Engineer: The target is a bacterial thioesterase domain-containing protein: MAEDIKFRHTMPVQIRFSDVDQFGHMNNSVYFSLYDLAKTTYIKDVFGSADWSKLAIVVANINANFFMPVFFSDHLVIETAVVHLGHKSFTLLQRAVTTDTHEVKCECRTVMVGYDLATKEPKLISEDYKKAICRYEEKTLEELSKG

The starting design is a 70-residue minibinder: DLPEPPEFRGMSFKESIDDFKQAVEYMSSKYKPFQIILYDEKGKILYKYDSKDGKIYYRDKNGKFYEYKN

The predicted pose of the binder on its target:
């Protein structure tokens, strides 16, 4: 099992009736909207701002894994952590996990890249952002750069 | 004469591919490039989409991948 990542950030999820299909399962598209909200929440909590237009960070790649269905009755949180921190990028790992049974329902890996919107070129992640990530994750830059 | 994927969460092929398309449409409205991989309950890839080629692929009951053409 590759579940050795420690998550310090959680966002509770309120599952709505409209989020669930006729089989009682959460629609796949709902997972992505929840992951996006959790990214914004993480960025606000860690960086102090969730203004995407001013963050100069874009999503370069998202890989989503759906392992088990989520049901309306589940008590769900989205866990988010930075698992890799590079010069121009960092990687978020997110999981949708039941709080009562601790089951990992799905997992999403997102590569975020520093990006200059005017020049449309990759750019360095600010040192302030790197420091904030390291402080929040309780890891050194060296520890996160190896991941 | 398209091969069918295995049953997924009690869904027919039409139901499961339509659900996956909704995820693709959502992500396309917000991000580029991106990739979505949906695994079945046995941990095998069932559907995948890479925005760089713009095509959905699915796995049939025998493990072979096909481009979904609609």
């Amino acid at each position: 099992m590759a579940e050795d990542i420690k998550f310090r950030h959680t966002m509770p999820v309120q599952i709505r009736f409209s989020d669930v299909d006729q089989f009682g399962h959460m629609n796949n598209s709902v997972y992505f909207s929840l992951y996006d909200l959790a990214k914004t929440t993480y960025i606000k909590d860690v960086f102090g701002s969730a203004d995407w237009s001013k963050l100069a960070i874009v999503v370069a790649n998202i890989n989503a894994n759906f392992f088990m269905p989520v049901f309306f009755s589940d008590h769900l949180v989205i866990e988010t952590a930075v698992v890799h921190l590079g010069h121009k990028s960092f990687t978020l790992l997110q999981r949708a996990v039941t709080t009562d049974t601790h089951e990992v329902k799905c997992e999403c890996r997102t590569v975020m890249v520093g990006y200059d919107l005017a020049t449309k070129e990759p750019k360095l992640i600010s040192e302030d952002y790197k420091k904030a990530i390291c402080r929040y994750e309780e890891k050194t830059l060296e520890e996160l750069s190896k991941g | 004469d398209l091969p069918e994927p295995p049953e997924f969460r009690g869904m027919s092929f039409k139901e499961s591919i339509d659900d996956f398309k909704q995820a693709v449409e959502y992500m396309s409205s917000k991000y580029k490039p991106f990739q979505i991989i949906l695994y079945d309950e046995k941990g095998k890839i069932l559907y995948k989409y890479d925005s760089k080629d713009g095509k959905i692929y699915y796995r049939d009951k025998n493990g072979k991948f096909y481009e979904y053409k609609n």

How does it sit?

Analyst: All structures and binding effects here are model predictions, not experimental findings. The binder's first helix lies against target Asn28, Phe32 and Asp36. Its first strand runs beside the target strand carrying Ile62, Asn65 and Phe66, and a loop reaches target Phe23, His25 and Pro69. Each candidate makes replacements in the template, the best binder so far.

Engineer: Binder Ile36 rests against target Phe32. What does I36V do?

Analyst: It is predicted to be harmless but no improvement, so the template stays. The pose is too uncertain to show how the smaller side chain fits.

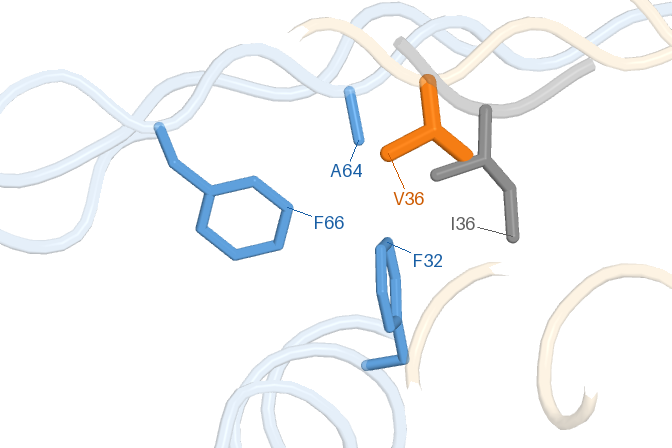
I36V near target Phe32, Ala64 and Phe66, with the old side chain gray, the new one orange and target residues blue. The close-ups each come from a single predicted structure, whose polar contacts are dashed; only those that persist from model to model count as bonds in the text.

Engineer: And I36T with D19A, where binder Asp19 hydrogen-bonds to target Asn28?

Analyst: Predicted affinity decreases. No reliable pose emerges, so lost hydrogen bonding and poorer hydrophobic packing are only possible explanations.

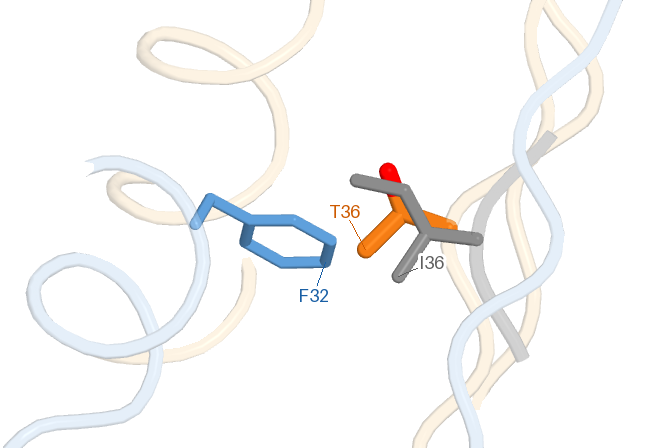
I36T, overlaid on the earlier design's pose, with target Phe32.

Engineer: Binder Tyr26 touches target Phe32 and Ser33 and hydrogen-bonds to Asp36, while binder Gln35 pairs backbones with target Ile62. What about Y26L with Q35L?

Analyst: This candidate is less likely to bind, by the model. Its placement is uncertain. Leucine cannot supply tyrosine's hydroxyl, which may matter, but either replacement could be responsible.

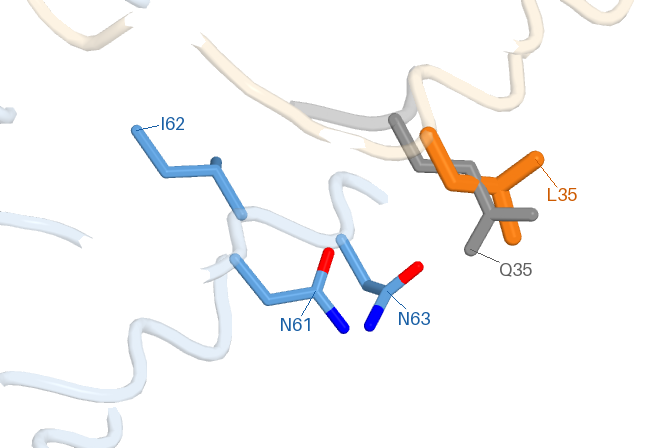
Q35L, overlaid on the earlier design's pose, with target Asn61, Ile62 and Asn63.

Engineer: Binder Pro33 only grazes target Ala60 and Asn61. How does P33N fare?

Analyst: Predicted affinity increases greatly, and this becomes the template. Binder Asn33 hydrogen-bonds to the backbone of target Ala60 and pairs its own backbone with target Ile62. Binder Tyr26 also gains contact with target Ser29, and binder Gln35 bonds to target Asn63. Proline lacks a backbone NH and restricts the chain, so removing it probably lets the strands pair further.

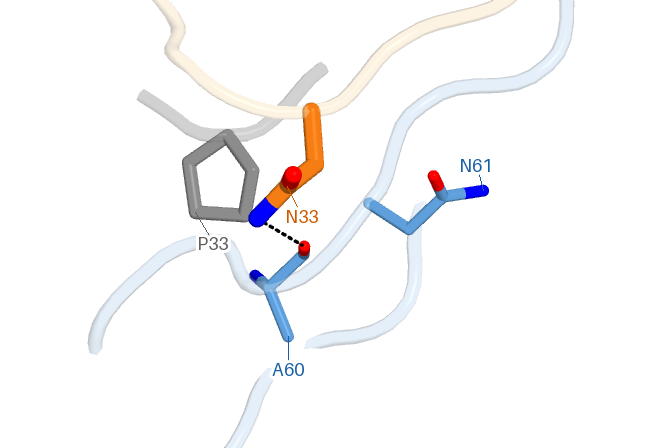
P33N with target Ala60 and Asn61.

Engineer: Binder Tyr39 hydrogen-bonds to target Asn65, lies against it and Phe67, and pairs backbones with Phe66. What of Y39Q?

Analyst: It is expected to reduce affinity. Glutamine keeps the backbone bond and touches target Phe67 but loses Asn65, suggesting that tyrosine spans these neighbors better.

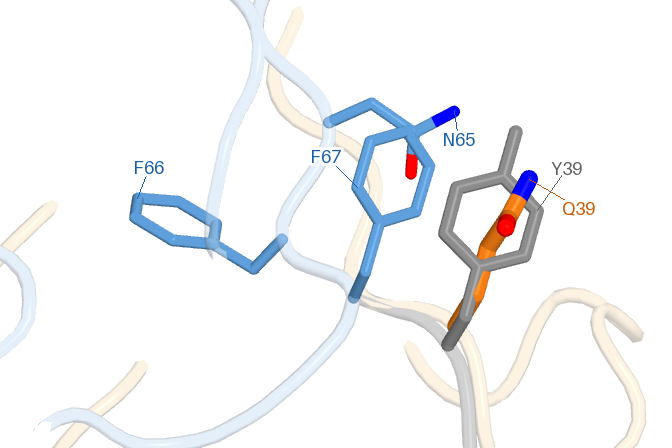
Y39Q with target Asn65, Phe66 and Phe67.

Engineer: Take D19E with L38F. Binder Asp19 bonds to target Asn28, and binder Leu38 touches target Phe66.

Analyst: Together they are predicted to stabilize the complex, and both enter the template. Binder Phe38 reaches target Asn28 as well as Phe66, and binder Ile37 gains contact with target Asn65. Binder Glu19 has a backbone hydrogen bond with target Asn28 but approaches the like-charged Asp21. Broader packing may outweigh that repulsion, though neither replacement is isolated.

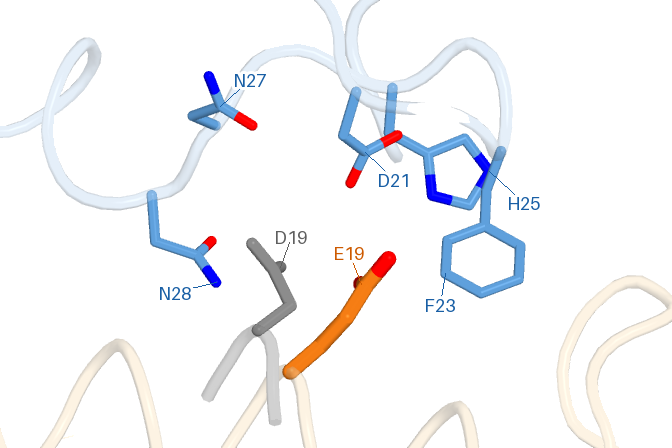
D19E with target Asp21, Phe23, His25, Asn27 and Asn28.

Engineer: Binder Lys30 forms a salt bridge with target Asp36. What happens with K30R?

Analyst: Predicted affinity is about unchanged, and the template keeps lysine. Arginine makes no lasting target contact, so the bridge may contribute little.

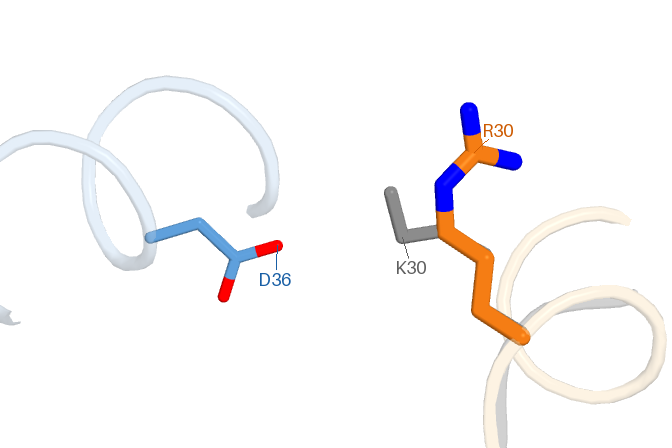
K30R with target Asp36.

Engineer: What about F8Y with R9F? Binder Phe8 has no consistent partner, while binder Arg9 bonds to the backbone of target Phe67 and touches Met68 and Pro69.

Analyst: The pair is predicted to be helpful and joins the template. Binder Tyr8 meets target Pro69, and binder Phe9 covers target Met68 and Pro69. Aromatic rings plausibly suit this nonpolar patch enough to offset the lost hydrogen bond.

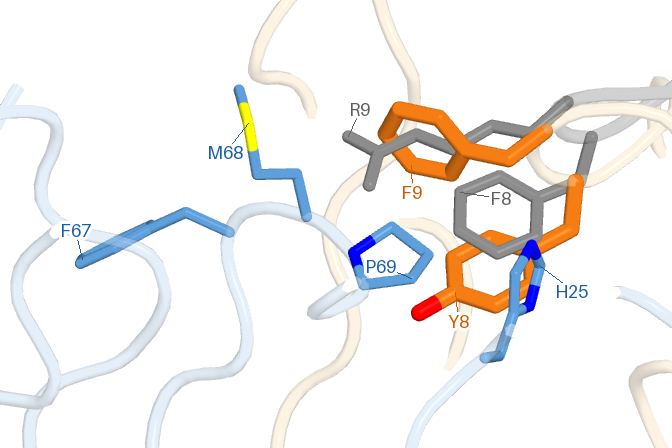
R9F and F8Y with target His25, Phe67, Met68 and Pro69.

Engineer: Consider F38V with Y39A. The old rings touch target Asn28 and the stretch from Asn65 to Phe67.

Analyst: Predicted affinity decreases sharply. Binder Val38 touches only target Phe66, binder Ala39 retains just its backbone bond, and binder Tyr8 loses target Pro69. Removing both rings probably sacrifices too much packing.

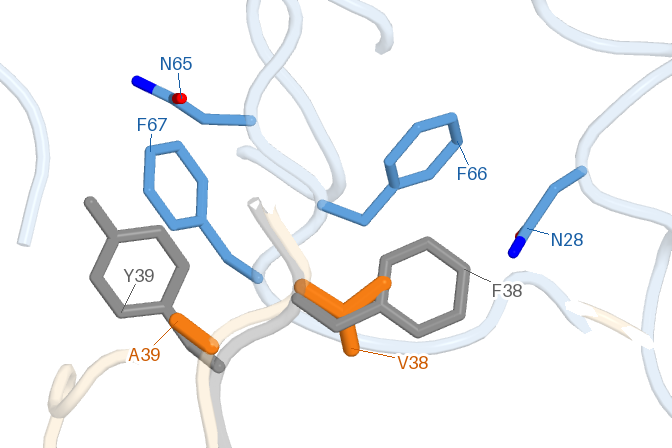
Y39A and F38V with target Asn28, Asn65, Phe66 and Phe67.

Engineer: And I37S with F38T? Binder Ile37 pairs backbones with target Ala64 and Phe66 and touches Asn65, while binder Phe38 meets target Asn28 and Phe66.

Analyst: They are predicted to be harmless, without displacing the template. Serine preserves the backbone pairing, threonine only brushes the ring's former partners, and binder Tyr39 loses its bond to target Asn65. Large side chains appear dispensable at these two positions.

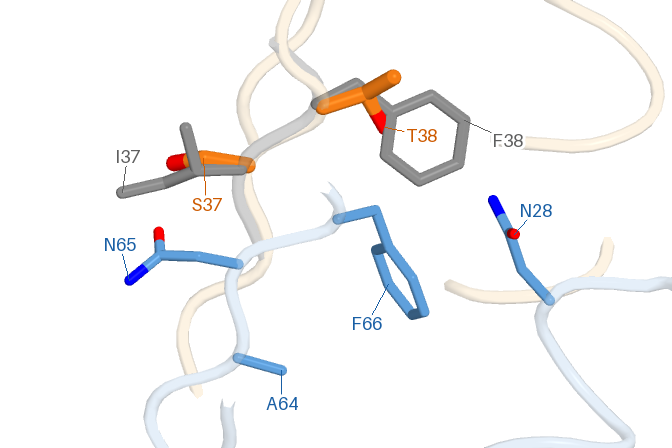
I37S and F38T with target Asn28, Ala64, Asn65 and Phe66.

Engineer: Binder Tyr39 spans target Asn65 to Phe67, and binder Asp40 hardly reaches the latter. How about Y39L with D40I?

Analyst: This candidate is much less likely to bind, by the model. Leucine retains packing and backbone pairing but cannot hydrogen-bond to target Asn65. Binder Ile40 finds no steady partner, and binder Tyr8 loses target Pro69. Losing tyrosine may be costly, but so may placing a hydrophobic residue in the loop.

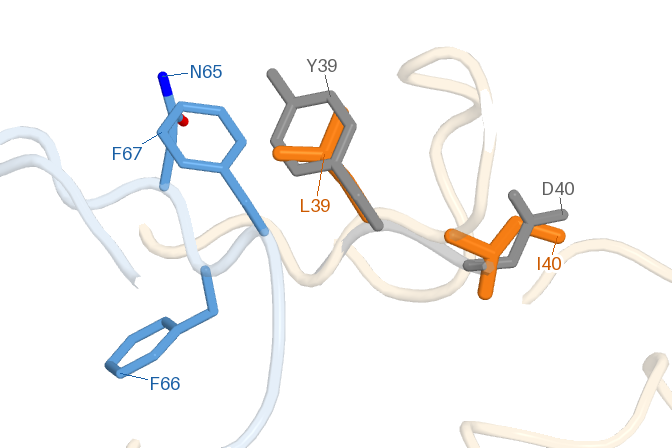
Y39L and D40I with target Asn65, Phe66 and Phe67.

Engineer: What about M27V with Q35L? Binder Met27 contacts target Phe32 and Ile62, and binder Gln35 now hydrogen-bonds to target Asn61 and Asn63.

Analyst: They are predicted to destabilize the complex. Valine loses target Ile62, while leucine keeps backbone pairing and touches target Asn63 without glutamine's side-chain bonds. Binder Tyr8 again loses target Pro69. Any of these losses could contribute.

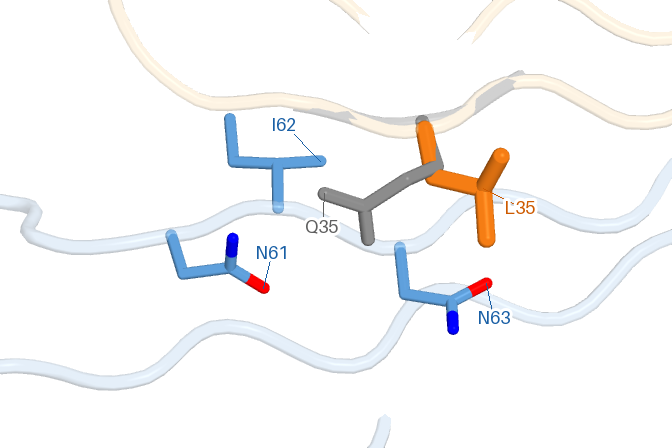
Q35L with target Asn61, Ile62 and Asn63.

Engineer: Binder Glu19 sits near target Asp21, and binder Asn33 engages target Ala60 through Ile62. What do E19M and N33D do?

Analyst: Predicted affinity holds roughly level, so the template stays. Methionine removes the like-charge pairing and has a backbone bond with target Asn28. Aspartate bonds to target Asn61 instead of Ala60 and still pairs with Ile62, which may be what counts.

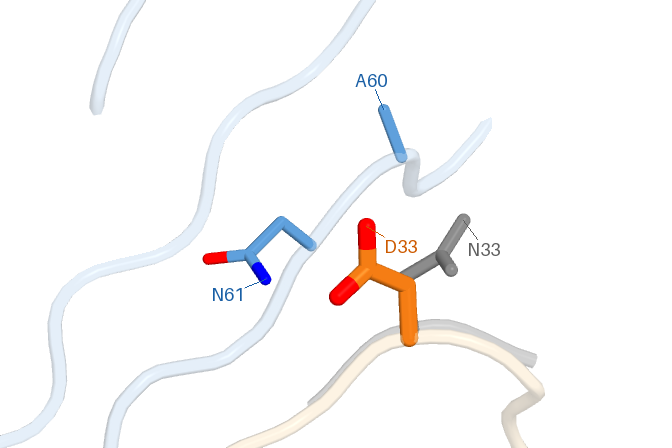
N33D with target Ala60 and Asn61.

Engineer: And N33V at that same strand contact, with E15M, where binder Glu15 leans on target Phe23?

Analyst: The combination is predicted to be very harmful. With no dependable pose, contacts cannot explain why, and neither replacement can be singled out.

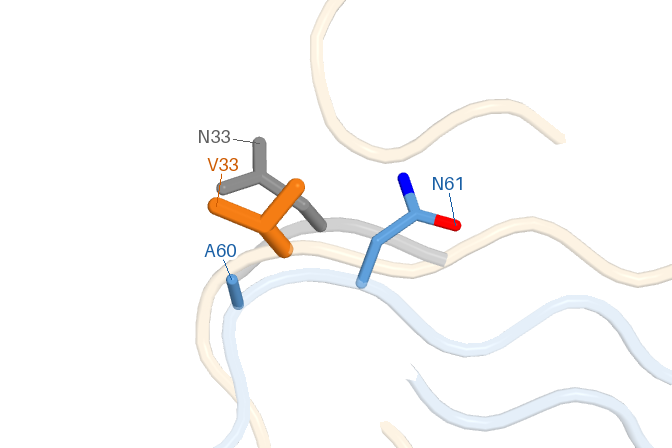
N33V with target Ala60 and Asn61.

Engineer: Binder Ala23 and Phe38 both touch target Asn28, and the ring also meets target Phe66. What about A23Q with F38Q?

Analyst: The pair is expected to reduce affinity. Binder Gln23 reaches target Asn28, Phe32 and Phe66, while binder Gln38 makes only glancing contact. A polar amide may fit poorly among those rings, or the lost packing may matter.

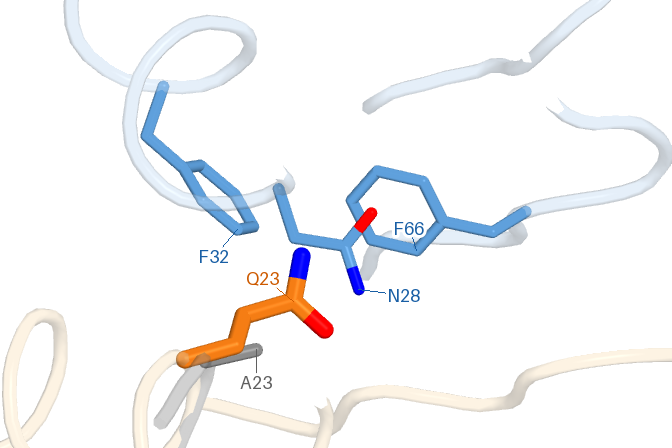
A23Q with target Asn28, Phe32 and Phe66.

Engineer: What does N33F do alone, given the bond from binder Asn33 to target Ala60?

Analyst: Predicted affinity barely moves, and the template keeps asparagine. Phenylalanine lacks that bond but rests on target Asn61 and pairs backbones with Ile62. This supports backbone pairing as the position's main contribution.

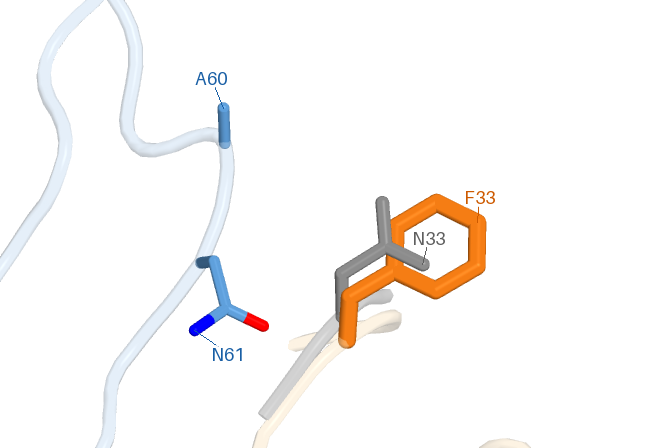
N33F with target Ala60 and Asn61.

Engineer: Take E15Y with F38H. The old residues contact target Phe23, and target Asn28 and Phe66, respectively.

Analyst: They are predicted to destabilize the complex severely. Tyrosine only skims target His25 and Asn28, and histidine retains just Phe66. Binder Phe9 loses target Met68 and Pro69, and binder Met11 loses target Phe23, so disruption of the binder's loop may explain the drop.

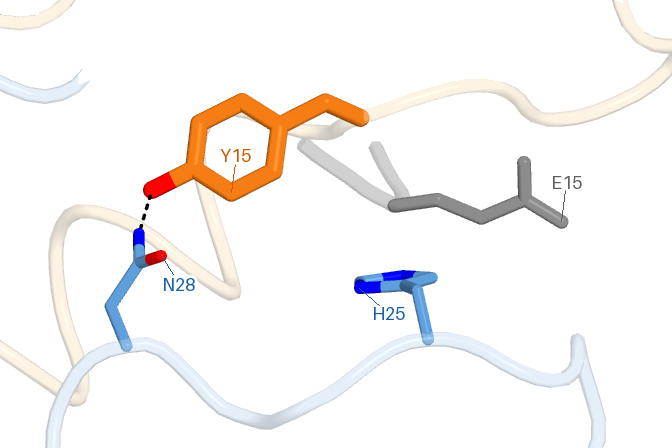
E15Y with target His25 and Asn28, the old binder overlaid on the new pose.

Engineer: And A23Q alone, replacing the alanine against target Asn28?

Analyst: Predicted affinity decreases. Glutamine again adds contact with target Phe32 and Phe66, but probably crowds the site or buries an unsatisfied amide. It could therefore account for the decline seen alongside F38Q.

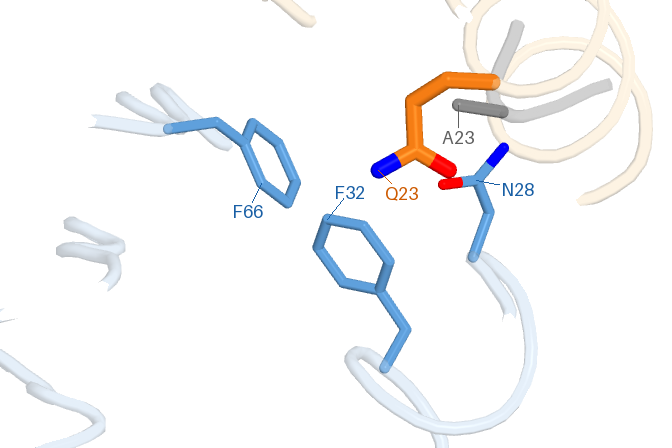
A23Q with target Asn28, Phe32 and Phe66.

Engineer: Which design comes out best overall?

Analyst: The template carrying F8Y, R9F, D19E, P33N and L38F, which has a confidently modelled interface and far higher predicted affinity than the start: DLPEPPEYFGMSFKESIDEFKQAVEYMSSKYKNFQIIFYDEKGKILYKYDSKDGKIYYRDKNGKFYEYKN

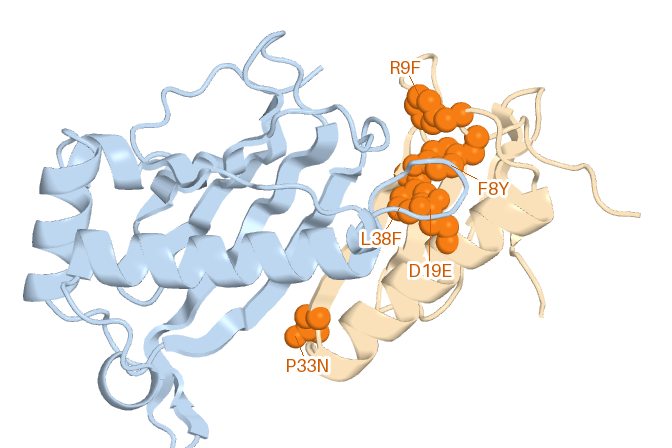
The whole final complex, with the target pale blue, the binder pale orange and side chains that differ from the start as orange spheres.

Engineer: What does this target want from a binder?

Analyst: The predictions favor a binder strand, positions 33 to 39, that pairs backbones with target Ile62, Ala64 and Phe66. Binder position 33 accepts asparagine, aspartate or phenylalanine, and position 39 favors tyrosine. Positions 37 and 38 tolerate serine and threonine together.

Paired replacements suggest, less firmly, aromatics at binder positions 8 and 9 over target Met68 and Pro69, methionine at binder position 27 against target Phe32 and Ile62, and glutamine at binder position 35 beside target Asn61 and Asn63. In the binder, the predictions favor keeping position 23 small, and avoiding proline at 33, the loss of Tyr39 and changes that pull the loop off the target.